# Minibinder changes against a MarR family regulator

The target is a MarR family winged helix-turn-helix transcriptional regulator from Alphaproteobacteria.

Target sequence: MTIGDPNITPTQYSSMVKLHEYTELSQNHLGRLVGMDKATMQGVVRRLKERRLVDSRPHPGDARRTLLSLTTDGNRLITKLLVNGPAVSRETLKPLNNQEQRQLLELLSKIV

Starting binder: DDIAAEIAELLYRKALEAAKDPKDPKNRAQLERIRAIAAELGARIERAAERLGIDPNDPNYDAKLGMPWVFLLRIESIFRSGQ

Folding the sequences together gives this model.
């Protein structure tokens, strides 16, 4: 355990993962990617900005809209936390290969 | 690349849609199927984390288990709030 690493909530984690993946996103686009309504996303973003894990700037085409990105600290934190995820995911779906995992996803979409 | 996360996200988005009208018998049946599948996936994720030596008392345990687990926690929250 590293002294000073902050705890983050699942919703904060989801948002940071997408910002890490896409580099920069509008707040509305982030909400769609993580499946959160506008009000919930506003609260999540406010908390992330208060913790200095996310920055914002006005959208160049519409100043009323906001673009979001990770700060240096945000990138450092999410990179540390992502170390285990791929291994957990691979272990979770063993013994299925990649093709069989895709098939499972497709079949589940039909029966749920 | 993270197909487990795609599965969990699929379950989450379908649960979110069905929860808009949980009195509808079709939606209730769908929510019950999703809950059962999510529980099985969650158990697999926890066993995977245990095999990989991830400390269940780690303050960032949920984040370390990754996006599949995070989506499952959001599914659980839907069921808790829809009581």
């Amino acid at each position: 355990m590293t002294i000073g690493d902050p705890n983050i909530t699942p919703t904060q984690y989801s948002s940071m993962v997408k910002l890490h993946e896409y580099t920069e996103l509008s707040q509305n686009h982030l909400g769609r990617l993580v499946g959160m309504d506008k009000a919930t996303m506003q609260g999540v973003v406010r908390r992330l900005k208060e913790r200095r894990l996310v920055d914002s700037r006005p959208h160049p085409g519409d100043a009323r809209r906001t673009l979001l990105s990770l700060t240096t600290d945000g990138n450092r934190l999410i990179t540390k936390l992502l170390v285990n995820g791929p291994a957990v995911s691979r272990e979770t779906l063993k013994p299925l290969n990649n093709q069989e995992q895709r098939q499972l996803l497709e079949l589940l979409s039909k029966i749920v | 690349d993270d197909i487990a996360a795609e599965i969990a996200e699929l379950l989450y988005r379908k649960a979110l849609e069905a929860a808009k009208d949980p009195k509808d018998p079709k939606n209730r049946a769908q929510l019950e199927r999703i809950r059962a599948i999510a529980a099985e996936l969650g158990a697999r994720i926890e066993r995977a984390a245990e095999r990989l030596g991830i400390d269940p008392n780690d303050p960032n345990y949920d984040a370390k288990l990754g996006m599949p687990w995070v989506f499952l926690l959001r599914i659980e929250s839907i069921f808790r709030s829809g009581q």

All structures and outcomes here are model predictions, untested by experiment.

## Step 1: Gln30 to Phe, Val70 to Ile

These changes seem to hurt predicted binding, so the starting design remains the baseline. Phe30 still touches target Val112 but cannot make glutamine's hydrogen bond to its backbone, a plausible cost. Ile70, in binder helix 4, meets target Pro10 and Tyr13 just as valine does.

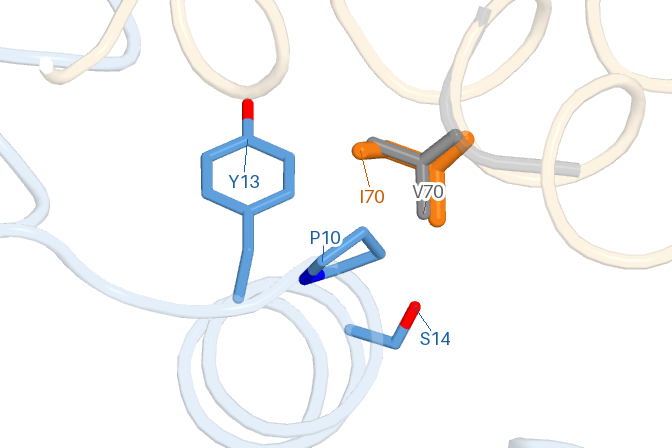
Val70 to Ile beside target Pro10, Tyr13 and Ser14, with the old side chain gray, the new one orange and target residues blue. Dashes in these pictures mark polar contacts in a single prediction; only those that persist from model to model count as bonds in the text.

## Step 2: Asp1 to Gln, Ala4 to Leu

This pair is predicted to bind better and becomes the baseline. In helix 1, Leu4 keeps alanine's contacts with target Ser89 and Leu93 and also reaches Thr92. Fuller nonpolar packing may explain the gain, though the accompanying Gln1, which like aspartate makes no lasting contact, could contribute.

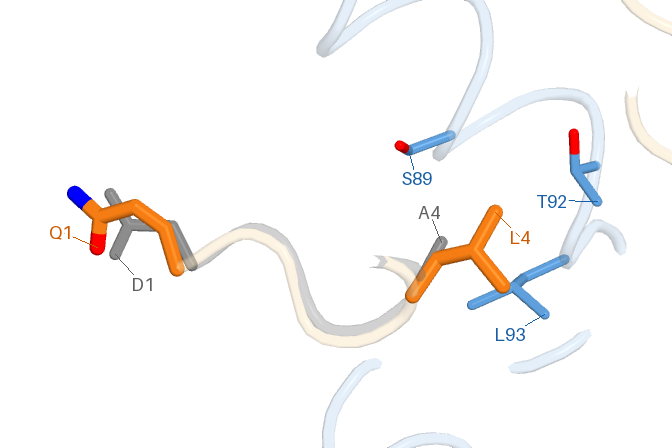
Ala4 to Leu and Asp1 to Gln, with target Ser89, Thr92 and Leu93.

## Step 3: Leu4 to His, Glu6 to Asn, Gly66 to Ala

For this variant, predicted affinity declines sharply, and the baseline stays. The binder cannot be placed reliably, so its new contacts are unknown. Histidine brings polarity to the patch around target Leu93, asparagine lacks the charge for Glu6's salt bridge to target Arg102, and alanine adds bulk near target Tyr13 and Gly85. Any could be responsible.

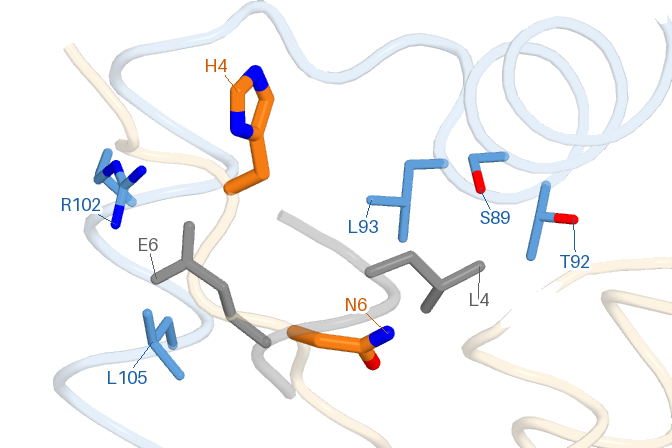
Leu4 to His and Glu6 to Asn, overlaid on the earlier pose, with target Ser89, Thr92, Leu93, Arg102 and Leu105.

## Step 4: Glu9 to Ile, Met67 to Gln

After these changes, the binder is expected to lose affinity, and neither is kept. Met67 in helix 4 lies against target Tyr13, Ser14 and Val17, while glutamine only grazes the area, perhaps being too polar for it. Ile9 gives up a faint contact with target Leu33, and binder Arg13 loses its hydrogen bonds to the target backbone.

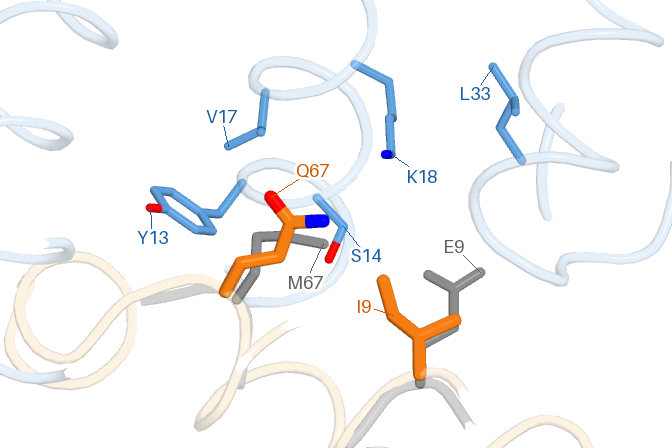
Met67 to Gln and Glu9 to Ile, with target Tyr13, Ser14, Val17, Lys18 and Leu33.

## Step 5: Arg13 to His, Asn60 to Gln

My read of the prediction is a probable loss in affinity, so the baseline stands. Arg13 hydrogen-bonds to the backbone of target Arg32 and Leu33; the shorter histidine keeps only the Leu33 bond, while touching Val34. The loop residue Asn60 bonds to the backbone of target Pro6 and Ile8 and touches Leu81, but glutamine meets only Gly4. Either loss could matter.

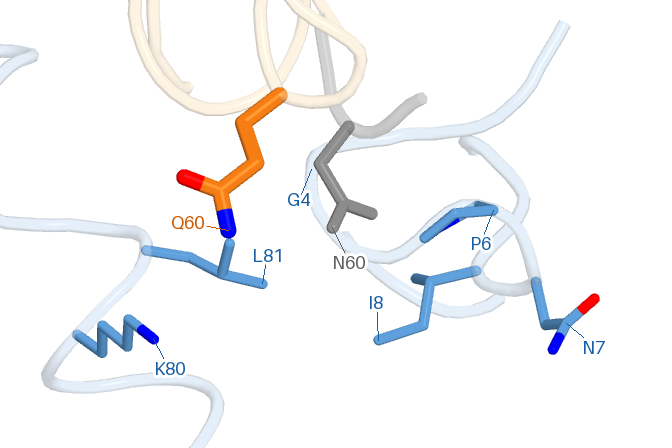
Asn60 to Gln, with target Gly4, Pro6, Asn7, Ile8, Lys80 and Leu81.

## Step 6: Glu32 to Arg, Met67 to Pro

These changes seem to enhance predicted affinity and enter the baseline. Pro67 retains target Tyr13 and Val17, exchanging Ser14 for Leu82. Its compact ring may suit this nonpolar patch, and proline is often comfortable at the start of a helix. Position 32 stays off the interface, though its charge reversal could contribute. Binder Glu9 also gains a salt bridge to target Lys18.

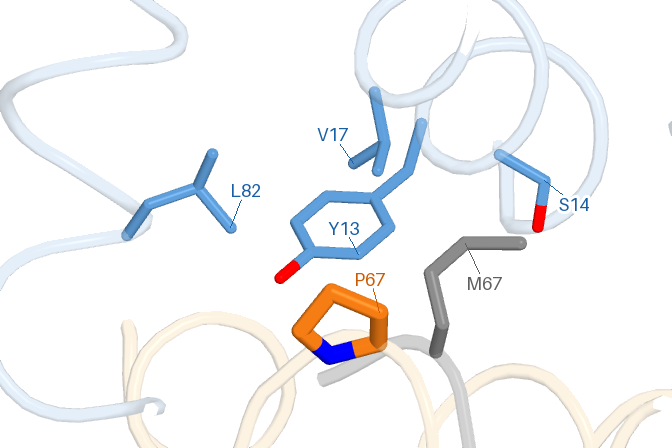
Met67 to Pro, with target Tyr13, Ser14, Val17 and Leu82.

## Step 7: Pro59 to Thr, Ala63 to Ile

The pair appears to hurt modelled binding and is dropped. Ile63 in helix 3 still touches target Tyr13 and Leu81, but the backbone hydrogen bond from position 63 to Tyr13 disappears, perhaps because the branched side chain alters the spacing. Thr59 loses proline's light touch on target Gly4.

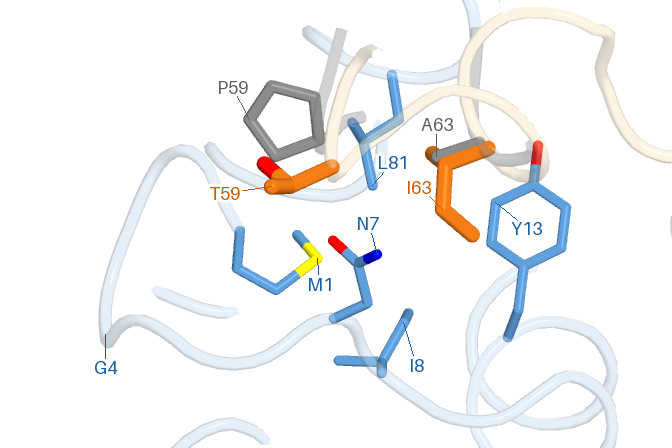
Ala63 to Ile and Pro59 to Thr, with target Met1, Gly4, Asn7, Ile8, Tyr13 and Leu81.

## Step 8: Gly66 to Asp, Phe71 to Ile

This variant is predicted to bind far less well than the baseline and is discarded. Gly66 brushes target Tyr13 and Gly85, and Phe71 brushes Ser14 and Val34; neither replacement holds a contact. The binder shifts, and its Tyr12 leaves target Gly35. The loop at 66 may need glycine's small size or backbone freedom.

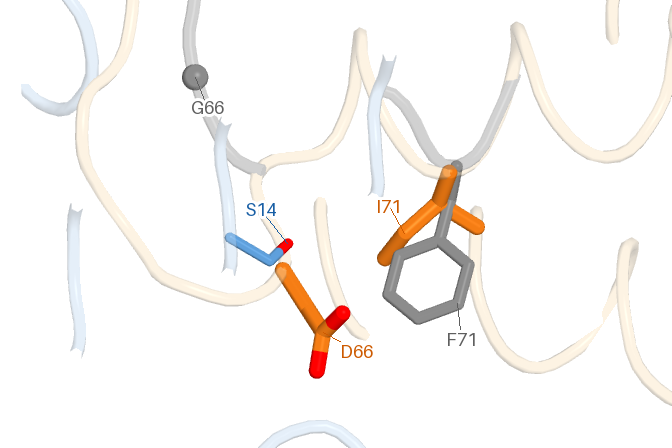
Gly66 to Asp and Phe71 to Ile, with the old binder overlaid on the new pose and target Ser14 drawn.

## Step 9: Ala5 to Leu, Glu40 to Ile, Asp62 to Gly

Here predicted affinity falls steeply, and the baseline is retained. Positions 5 and 40 stay off the target before and after. Gly62 loses aspartate's contact with target Ile3 and may loosen helix 3. Binder Tyr12 and Arg13 also lose hydrogen bonds to the target backbone, for no obvious local reason.

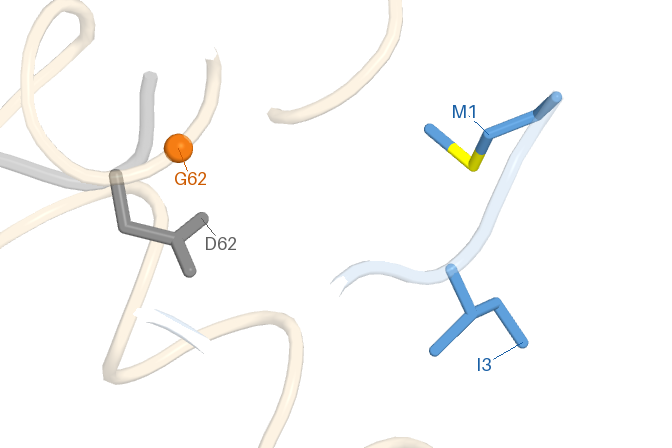
Asp62 to Gly, with target Met1 and Ile3.

## Step 10: Tyr12 to Phe, Trp69 to Phe, Phe71 to Asp

With these changes, the binder is expected to gain affinity, and all three join the baseline. Lacking tyrosine's hydroxyl, Phe12 trades a hydrogen bond to the backbone of target Gly35 for nonpolar contact with Val34. Position 69 remains off the interface, and Asp71 only skims target Ser14. Binder Arg51 gains a backbone bond to target Glu91, while binder Glu9 loses its salt bridge. The contacts single out no cause.

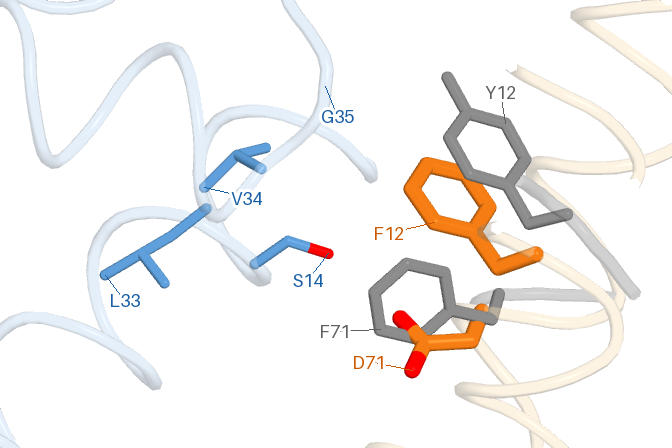
Tyr12 to Phe and Phe71 to Asp, with target Ser14, Leu33, Val34 and Gly35.

## Step 11: Asn60 to Ser, Asp62 to Ser

I read this prediction as probably no real difference, so the baseline is unchanged. Ser60 keeps contact with target Gly4 and a bond to the Asp5 backbone, losing the bond to Gly4 and the contact with Leu81. Ser62 touches target Ile3 instead of Met1. Short polar side chains seem adequate here.

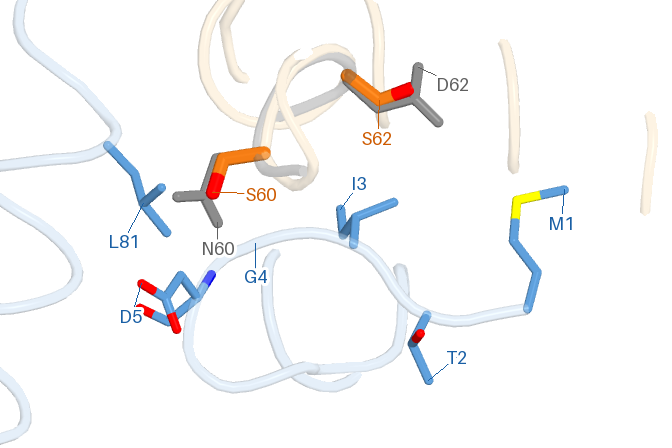
Asn60 to Ser and Asp62 to Ser, with target Met1, Thr2, Ile3, Gly4, Asp5 and Leu81.

## Step 12: Glu6 to Arg, Arg33 to Gln

These changes seem to leave predicted affinity intact and are not adopted. Arg6 rests against target Leu105 as glutamate does. In helix 2, Gln33 preserves arginine's hydrogen bond to the backbone of target Ile111, suggesting that this bond needs reach more than charge.

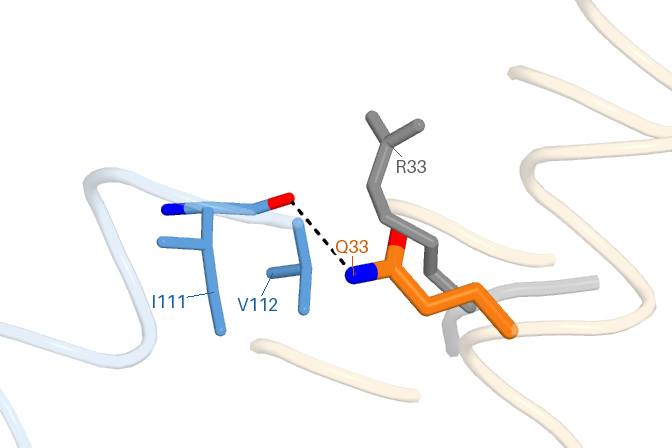
Arg33 to Gln, with target Ile111 and Val112.

## Step 13: Leu10 to Met, Lys64 to Tyr

This pair seems to hurt predicted binding badly and is set aside. Met10 keeps leucine's contacts with target Leu105, Leu108 and Ser109. Lys64 skirts target Leu81, Asn84, Gly85 and Val88, whereas Tyr64 touches and hydrogen-bonds to Lys80. The binder shifts, costing its Phe12 and Arg13 their links to target Val34 and Arg32, respectively. The new bond may come at the expense of overall fit.

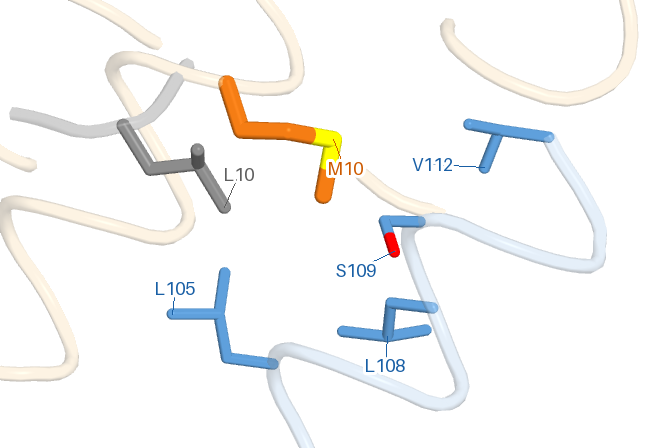
Leu10 to Met, with target Leu105, Leu108, Ser109 and Val112.

## Step 14: Arg13 to Glu, Ile37 to Phe, Arg74 to Thr

In predicted binding, this variant is far inferior to the baseline, which stays. Phe37 extends isoleucine's contact with target Leu108 to Ile111 and Val112. However, Glu13 and Thr74 both disengage, giving up the arginines' bonds to the backbone of target Arg32, Leu33 and Val34. Glutamate cannot donate to those carbonyls, and threonine is probably too short.

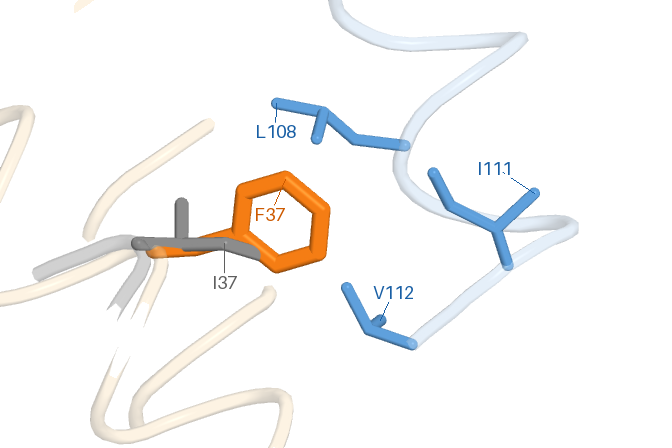
Ile37 to Phe, with target Leu108, Ile111 and Val112.

## Step 15: Arg33 to Asn, Gly66 to Val

For this variant, computed affinity drops sharply, and neither change is kept. Asn33 loses the bond to target Ile111 that the longer glutamine can make. Val66 still only brushes target Tyr13 and Gly85, but may strain a loop suited to glycine. Binder Ile37 also loses contact with target Leu108.

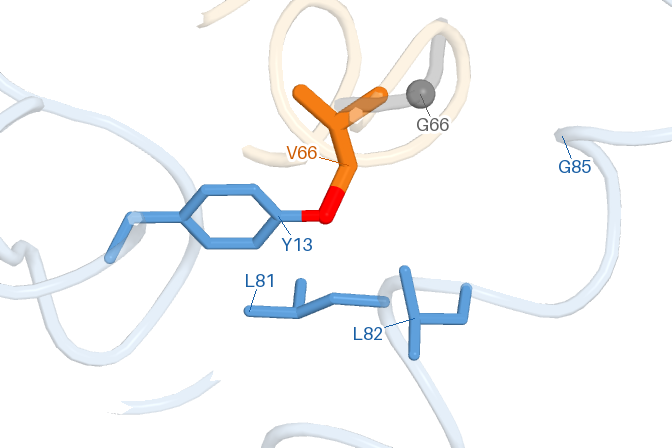
Gly66 to Val, with target Tyr13, Leu81, Leu82 and Gly85.

## Step 16: Arg51 to Ala, Pro67 to Trp

After these changes, the model expects weaker binding, so the baseline holds. Ala51 in helix 2 still touches target Glu91 but forfeits the salt bridge and backbone hydrogen bond. Trp67 keeps target Tyr13 and Val17 and adds a bond from its own backbone to Tyr13, yet loses Leu82. Its bulk may fit less well than proline.

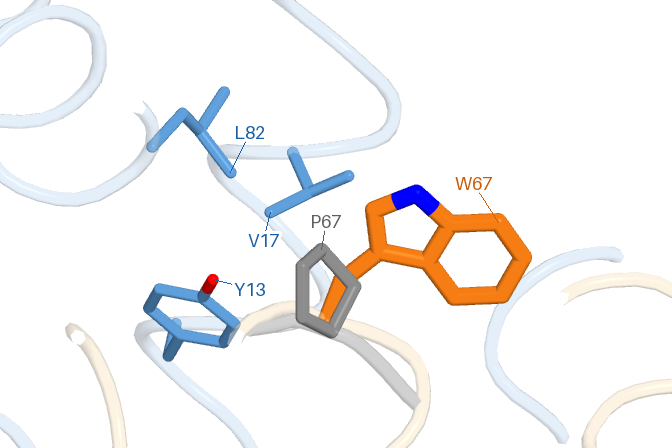
Pro67 to Trp, with target Tyr13, Val17 and Leu82.

## Step 17: Ala48 to Arg, Asp58 to Ser, Leu73 to Gly

My read of this prediction is a large loss in affinity, and the changes are dropped. No dependable placement emerges, so explanations are tentative. Arginine may crowd the space where Ala48 meets target Glu91 and Thr92. Glycine removes the side chain that touches target Met1 and may weaken helix 4. Asp58 has no persistent target contact to lose.

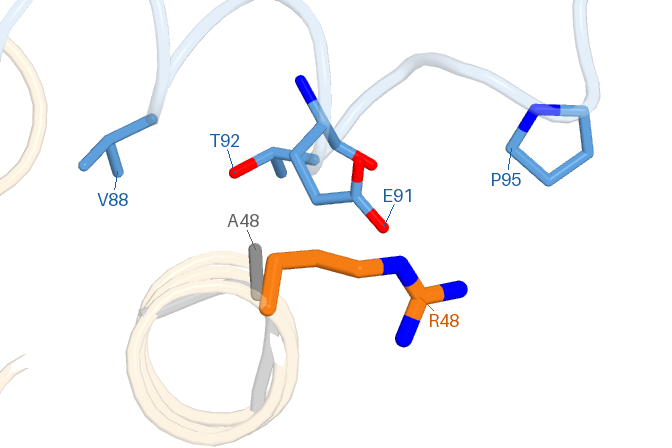
Ala48 to Arg, overlaid on the earlier pose, with target Val88, Glu91, Thr92 and Pro95.

## The resulting design

The best design comes from step 10 and carries Asp1 to Gln, Ala4 to Leu, Tyr12 to Phe, Glu32 to Arg, Met67 to Pro, Trp69 to Phe and Phe71 to Asp. It is predicted to bind far better than the start, with a confidently modelled interface.

Final binder: QDILAEIAELLFRKALEAAKDPKDPKNRAQLRRIRAIAAELGARIERAAERLGIDPNDPNYDAKLGPPFVDLLRIESIFRSGQ

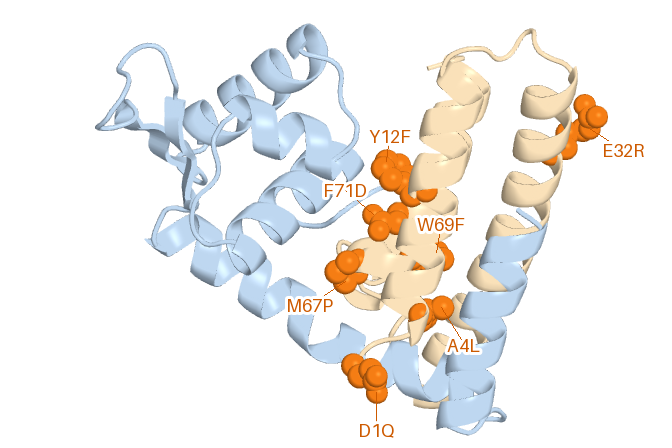
The whole final complex, with the target pale blue, the binder pale orange and side chains that differ from the start as orange spheres.

## What this target wants

The predictions favor nonpolar cover for the target's C-terminal helices. Binder Ile3, Leu4, Ile7, Leu10, Ile34 and Ile37 span target Leu93, Leu104, Leu105, Leu108 and Val112, while Ile45, Ala48 and Leu52 cover the stretch from target Ala87 to Thr92. Around target Tyr13, they favor compact nonpolar residues: Ala63, Pro67 and Val70.

Long hydrogen-bond donors complete the modelled interface. Binder Arg13 and Arg74 reach the backbone from target Arg32 to Val34, with Phe12 alongside. Gln30 and either arginine or glutamine at 33 hold the target's C-terminus, and Arg51 pairs with target Glu91. Short polar residues suffice at binder positions 60 and 62.

The predictions argue against shortening those donors, adding bulk at binder positions 48, 63 or 64, placing a polar or very large side chain at 67, and replacing Gly66, since every variant that replaces it fares far worse. Each change is tried in combination, so these preferences remain inferences.